Researcher: The target is a bacterial peptidase A2 domain-containing protein.

Target sequence: MKVRLKDGLPYVEVSLTYRGRQITFENVLLDTGSDGAIFSADRVLAIGLHLEPNDFIHRIRGIGGAEFVFTKPLDRLTLGPLSVTDFEIEVGAMDYGVDMDGIVGMDFMLQVGAKIDLAQLEIY

Starting minibinder: NISRSALSSRLEMLAREAREAGISPEEIERILRRLNEGASFEEIIAEIERLIAEYAGNPQILQLLFRFMNIVARLEEEERRQ

Folding the sequences together gives this model.
């Protein structure tokens, strides 16, 4: 899959499947400095993903400072040819002053054995 | 960096939305009053978590309460910087 540079940072297209509903986000940051994946609380509402009473809420330190997030299990997370079922994400406000849909971190990349070719701007 | 006054105004707007969505007016007023009287941020967050459990059947209310928690977290960070 092609990696797009925006302001010097790598962005990819990612699809989320949650309880049988799917959405595709075009502006997802690849971040090897992040342990996990996080997506916009406002944007994932489109597939019915929202806070529920049994969700685990905790604090993280994000780009914009400390924030609360909740965790959700996805049916599937797909990044081009790379896919994982039963994948846990975090959901937060993501009010960082940058237009992004989410972040994919090291947990996904390690689990799928991702390879990033920075010379060709590809992830496979 | 957002001022404490601006964050308090955002809390008042969210509190109004939450009351319109069906949260008890008394519970919202208590949280705002305790925050204004200097209750610890941990105590305020614990009260919001209790409301999340109470309104478990209403996703709109839960999303508003989640935003509430995050504004309180921002107030805590701003106070710690000063």
């Amino acid at each position: 899959m092609k990696v797009r540079l925006k302001d010097g940072l790598p962005y990819v297209e990612v699809s989320l499947t949650y309880r049988g509903r799917q959405i595709t986000f075009e502006n997802v940051l690849l971040d090897t400095g992040s342990d996990g994946a996080i997506f916009s609380a406002d944007r994932v509402l489109a597939i019915g993903l929202h806070l529920e009473p049994n969700d685990f809420i905790h604090r993280i330190r994000g780009i914009g400072g400390a924030e609360f997030v909740f965790t959700k299990p996805l049916d599937r997370l797909t990044l081009g040819p790379l896919s994982v079922t039963d994948f846990e994400i975090e959901v937060g406000a993501m009010d960082y002053g940058v237009d992004m849909d989410g972040i994919v971190g090291m947990d996904f990349m390690l689990q799928v054995g991702a390879k990033i070719d920075l010379a060709q701007l590809e992830i496979y | 960096n957002i001022s404490r006054s601006a964050l308090s105004s955002r809390l008042e707007m969210l509190a109004r939305e939450a009351r319109e969505a069906g949260i008890s007016p008394e519970e919202i007023e208590r949280i705002l009053r305790r925050l204004n009287e200097g209750a610890s941020f941990e105590e305020i967050i614990a009260e919001i978590e209790r409301l999340i459990a109470e309104y478990a059947g209403n996703p709109q209310i839960l999303q508003l309460l989640f935003r509430f928690m995050n504004i309180v977290a921002r107030l805590e960070e701003e106070e710690r910087r000063q």

Modeller: Every structure and outcome here is computed, with each effect resting on a prediction of the interface rather than a measurement.

Researcher: The first candidate swaps binder residues in helix 4, p.Leu62Glu and p.Ala73Leu. What happens?

Modeller: The pair is computed to be strongly unfavorable. Originally, Leu62 rests against target Leu51 and Glu52, and Ala73 against target Phe68, but the candidate yields no reliable bound arrangement. A negative charge beside Glu52 could be the trouble, though this pair cannot establish that.

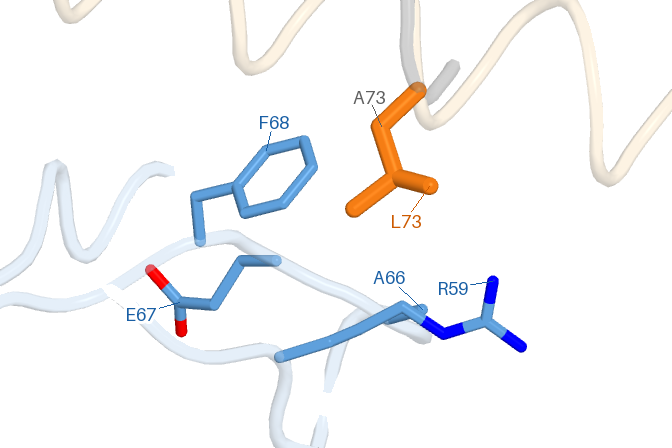
The p.Ala73Leu swap near target Arg59, Ala66, Glu67 and Phe68, with the old side chain gray, the new one orange and target residues blue. Here and below, any dashes link polar atoms that lie close in one sampled model; the text counts only contacts that most of the models share.

Researcher: What about p.Ile45Gln with p.Phe66Trp?

Modeller: That is computed to be unfavorable. In helix 3, Gln45 touches target Phe68 as isoleucine did, but is more polar. Trp66 gains target Ala41 and Ala93 while losing Phe68 and Val69, so the larger ring may fit this hydrophobic patch poorly. Binder Glu77 also loses its hydrogen bond to the target's Ala66 backbone.

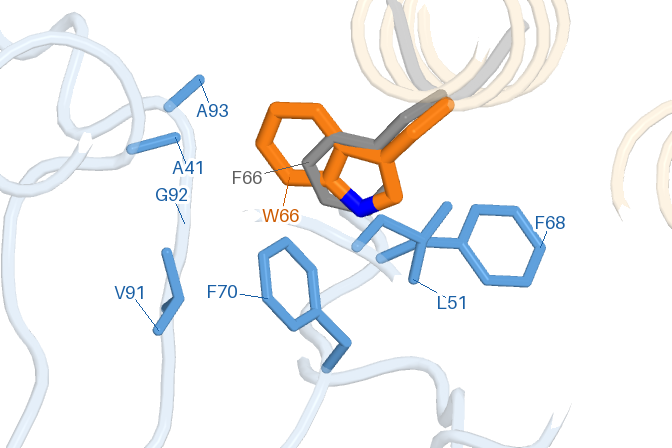
The p.Phe66Trp swap among target Ala41, Leu51, Phe68, Phe70, Gly92 and Ala93.

Researcher: And p.Glu27Asp with p.Ala73Leu?

Modeller: The computed effect is neutral. Position 27 has no lasting target contact. Leu73 reaches beyond target Phe68 to Arg59, Ala66 and Glu67, and binder Phe41 meets Phe68, but binder Glu76 loses its salt bridge to Arg59. Leucine seems tolerated here, pointing to Glu62 as the earlier problem. We keep the starting design.

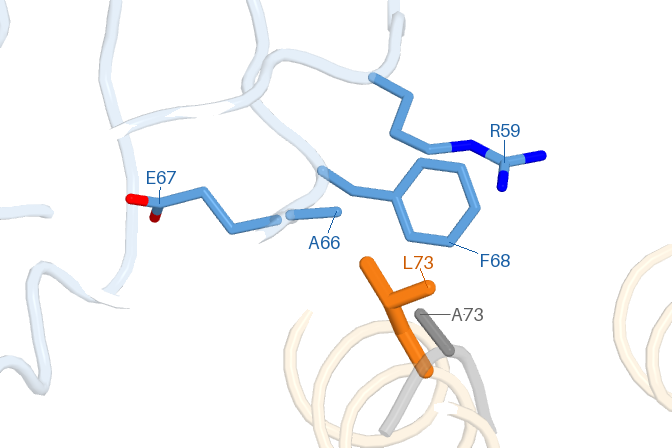
The p.Ala73Leu swap beside target Arg59, Ala66, Glu67 and Phe68.

Researcher: How does p.Gln63His fare?

Modeller: It is computed to be favorable and becomes the best design so far. The glutamine in helix 4 only grazed the target. Histidine settles against target Ala41, Asp42 and Leu45 and hydrogen-bonds to Asp42, so its flat, polar ring seems to suit a partly greasy, partly acidic spot. Binder Asn70 also gains target Ala93, although Glu77 loses its backbone hydrogen bond.

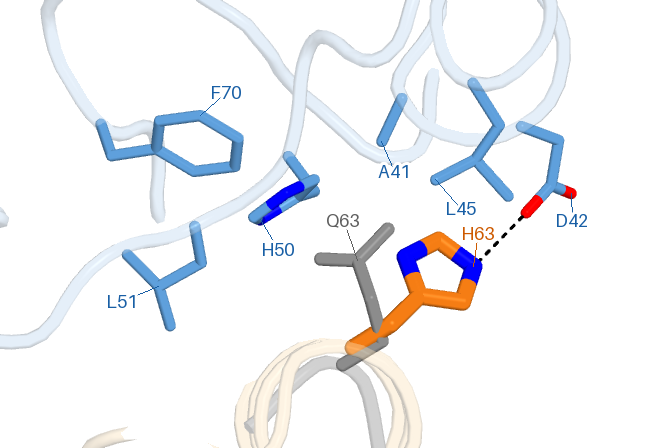
The p.Gln63His swap near target Ala41, Asp42 and Leu45.

Researcher: On that design, what do p.Leu62Phe and p.Arg67Tyr do?

Modeller: Together they are computed to be strongly unfavorable. Leu62 lay against target Leu51, Glu52 and Pro53, while Arg67 by now only brushed target Asp42. With both aromatic rings, no dependable complex emerges, so neither can be singled out.

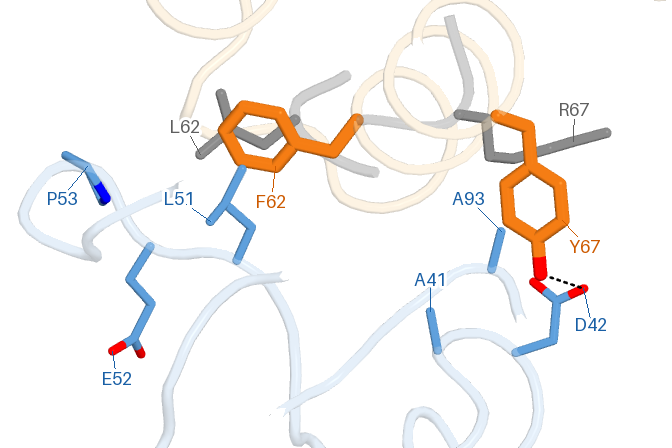
The p.Leu62Phe and p.Arg67Tyr swaps near target Asp42, Leu51, Glu52 and Pro53.

Researcher: Suppose we take p.Ile2Met and p.Arg67Lys.

Modeller: This candidate is computed to be favorable, and both swaps carry forward. Lys67 forms a salt bridge with target Asp42, which arginine was scarcely reaching, while binder Glu77 leaves target Gly65. Position 2, in a loop, makes no steady contact. The charge pair is the likelier explanation, though it is not isolated.

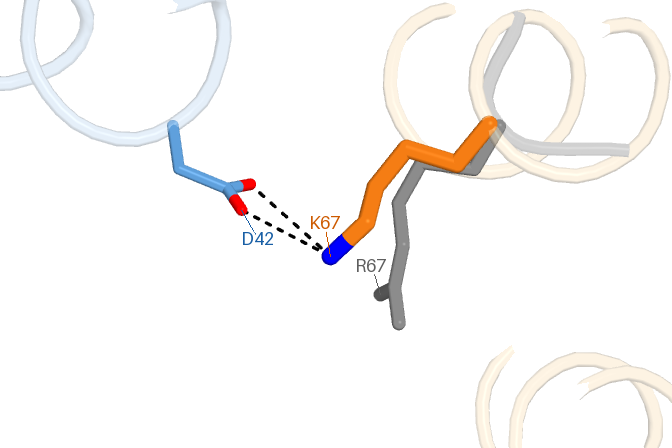
The p.Arg67Lys swap beside target Asp42.

Researcher: What comes of p.Arg19Ile with p.Pro59Tyr?

Modeller: They are computed to be favorable, giving a new best design so far. Position 19, in helix 1, has no steady target contact, and Tyr59 leans on target His50 just as proline did. An aromatic ring might cover that histidine better, but the contacts do not explain the gain.

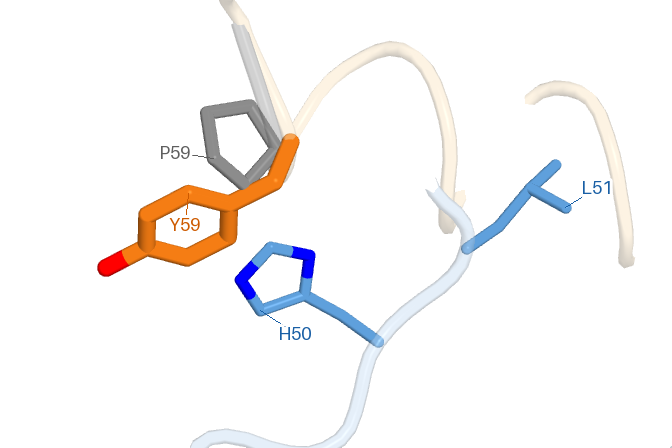
The p.Pro59Tyr swap near target His50 and Leu51.

Researcher: Next, p.Glu42Asp and p.Arg74Gln?

Modeller: The computed result is unfavorable. Arg74, in helix 4, forms a salt bridge with target Asp95 and a hydrogen bond to its backbone, whereas neutral glutamine hardly reaches it. The binder's new Asp42 merely skims target Arg59. Losing the hold on Asp95 is a plausible cost.

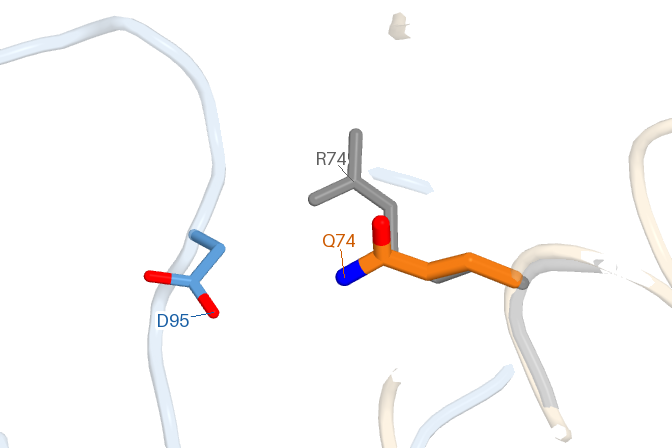
The p.Arg74Gln swap beside target Asp95.

Researcher: How about p.Arg10Lys with p.Glu54Lys?

Modeller: That pair is computed to be neutral and is not kept. From helix 1, Lys10 retains arginine's salt bridge to target Asp95, suggesting either positive side chain serves. Position 54 makes no steady contact, and binder Phe66 loses target Leu51 without evident cost.

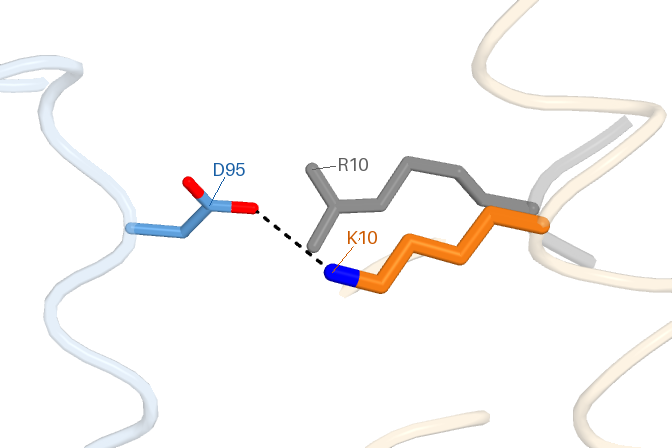
The p.Arg10Lys swap beside target Asp95.

Researcher: Does p.Leu62Met change anything?

Modeller: Essentially no change is computed, so leucine stays. Methionine, similarly hydrophobic and more flexible, covers the same target Leu51, Glu52 and Pro53. Binder Lys67 adds some packing against target Asp42.

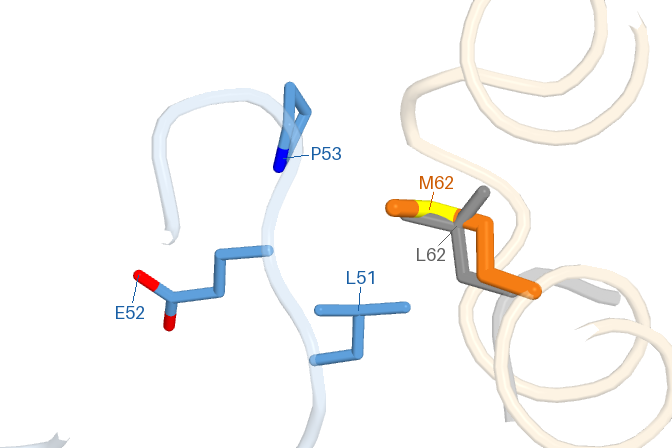
The p.Leu62Met swap against target Leu51, Glu52 and Pro53.

Researcher: And p.Met69Leu alongside p.Arg74Gln?

Modeller: This combination is computed to be unfavorable. Leu69 preserves methionine's contact with target Phe68, but Gln74 again gives up the bonds to target Asp95, making it the likelier cause.

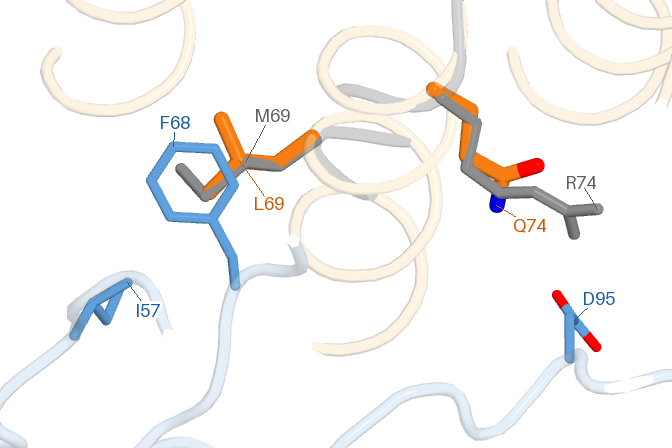
The p.Met69Leu and p.Arg74Gln swaps near target Ile57, Phe68 and Asp95.

Researcher: What do p.Glu43Asp and p.Glu78Gln give?

Modeller: A neutral computed outcome, and neither is adopted. These positions, in helices 3 and 4, have no persistent target contact before or after. Binder Arg74 loses its hydrogen bond to the target's Asp95 backbone, so that bond by itself may matter little.

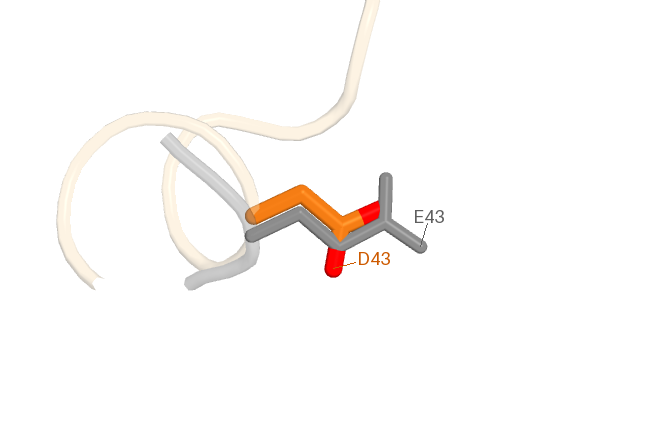
The p.Glu43Asp swap, with no target residue close enough to draw.

Researcher: What about p.Arg74Gln alone?

Modeller: Alone, it is computed to be strongly unfavorable. The bonds to target Asp95 vanish and the binder shifts, leaving Gln74 faintly touching target Gly64 and Ala66. Binder Tyr59 picks up target Leu45, while Asn70 loses target Ala93. Arginine may help hold the binder in position.

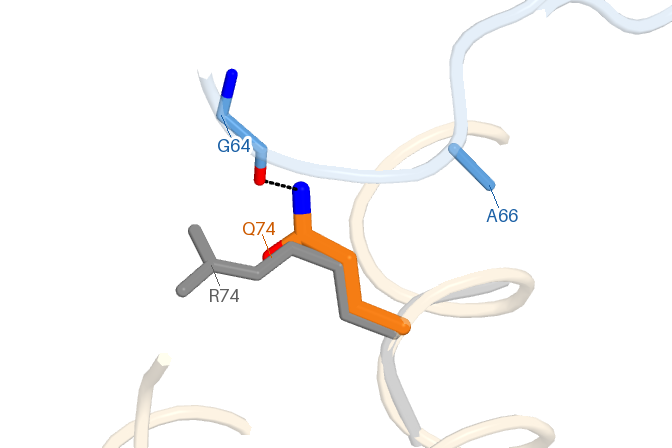
The p.Arg74Gln swap near target Gly64 and Ala66, with the old binder laid onto the new pose.

Researcher: How do p.Leu62Met and p.Met69Leu do together?

Modeller: They are computed to be neutral and are left out. Met62 keeps target Leu51, Glu52 and Pro53, and Leu69 keeps target Phe68. Both sites seem to accept either of these similarly sized hydrophobic residues.

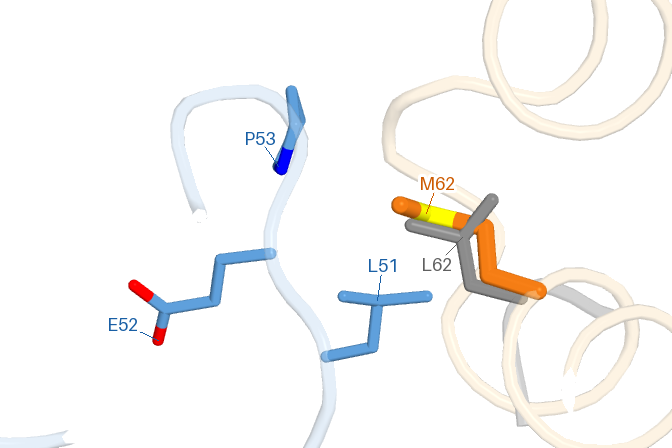
The p.Leu62Met swap beside target Leu51, Glu52 and Pro53.

Researcher: Then p.Phe66His with p.Lys67Arg?

Modeller: The effect is computed to be strongly unfavorable. Phe66 was nestled among target Ala41, Leu51, Phe68, Val69, Phe70 and Gly92. Histidine hydrogen-bonds to the Phe68 backbone but packs only against Phe70 and Gly92. Since Arg67 retains the salt bridge to target Asp42, lost hydrophobic contact is the more probable cause, though the swaps are not separated.

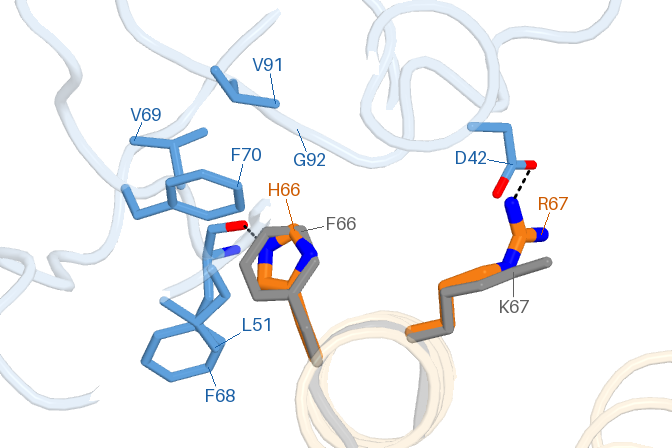
The p.Phe66His and p.Lys67Arg swaps near target Asp42, Leu51, Phe68, Phe70 and Gly92.

Researcher: And p.Leu62Phe by itself?

Modeller: It is computed to be strongly unfavorable. Phenylalanine touches the same target Leu51, Glu52 and Pro53, so the contacts offer no explanation. A rigid, bulky ring may fit badly where leucine and methionine are comfortable.

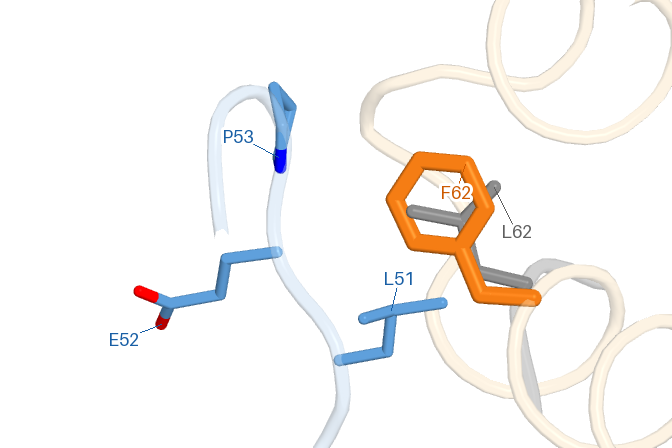
The p.Leu62Phe swap against target Leu51, Glu52 and Pro53.

Researcher: What happens with p.Leu62Met plus p.Arg74Gln?

Modeller: This pair is computed to be neutral and is not retained. Met62 keeps leucine's contacts, Gln74 again nearly loses target Asp95, and binder Lys67 gains packing against target Asp42. That gain also accompanied Met62 alone, and does not clearly explain why the glutamine penalty disappears. Arginine's value apparently depends on context.

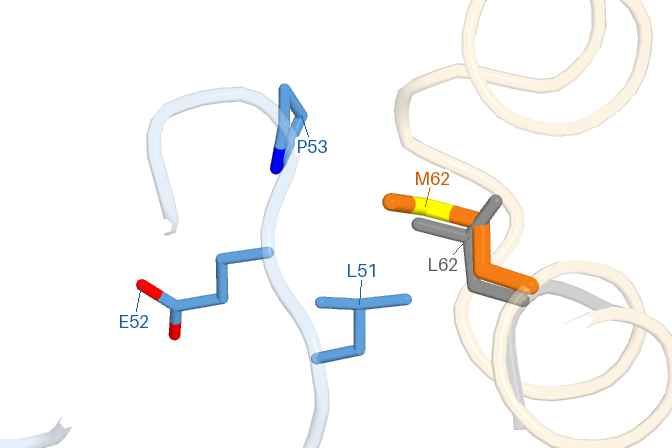
The p.Leu62Met swap near target Leu51, Glu52 and Pro53.

Researcher: Which design is best overall?

Modeller: The one carrying p.Ile2Met, p.Arg19Ile, p.Pro59Tyr, p.Gln63His and p.Arg67Lys. It is computed to be far more favorable than the start, with a confidently predicted interface.

Final sequence: NMSRSALSSRLEMLAREAIEAGISPEEIERILRRLNEGASFEEIIAEIERLIAEYAGNYQILHLLFKFMNIVARLEEEERRQ

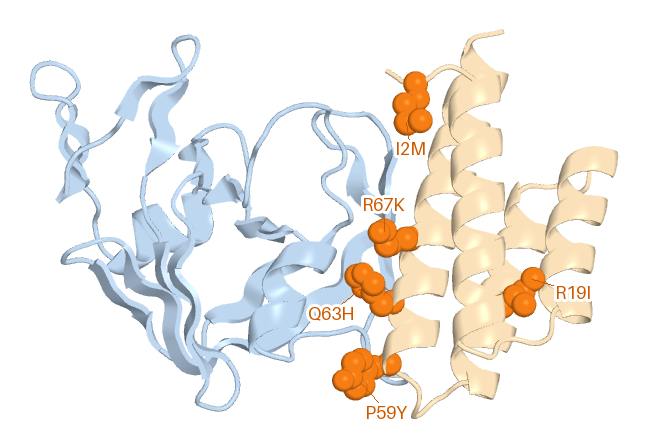
The whole final complex, with the target pale blue, the binder pale orange and side chains that differ from the start as orange spheres.

Researcher: So what does this target want from a binder?

Modeller: The predictions favor a hydrophobic center carried mainly by helix 4. Binder Phe66 fills the patch around target Leu51, Phe68 and Phe70, while Ile45, Ala73 and methionine or leucine at 69 cover Phe68, whose backbone hydrogen-bonds to binder Asn70. Position 62 suits leucine or methionine against target Leu51 to Pro53.

Around that center, they favor charge and hydrogen-bond partners for the target's acids: His63 and probably Lys67 for Asp42, and Arg74 plus a positive residue at 10 for Asp95. Binder Glu76 and Glu77 pair with target Arg59 and Arg61, though neither was swapped. Tyr59 against target His50 is supported only as part of a pair.

The predictions argue against phenylalanine at 62 and, in most settings, glutamine at 74. With less certainty, because these came with other swaps, they also disfavor glutamate at 62 and tryptophan or histidine at 66.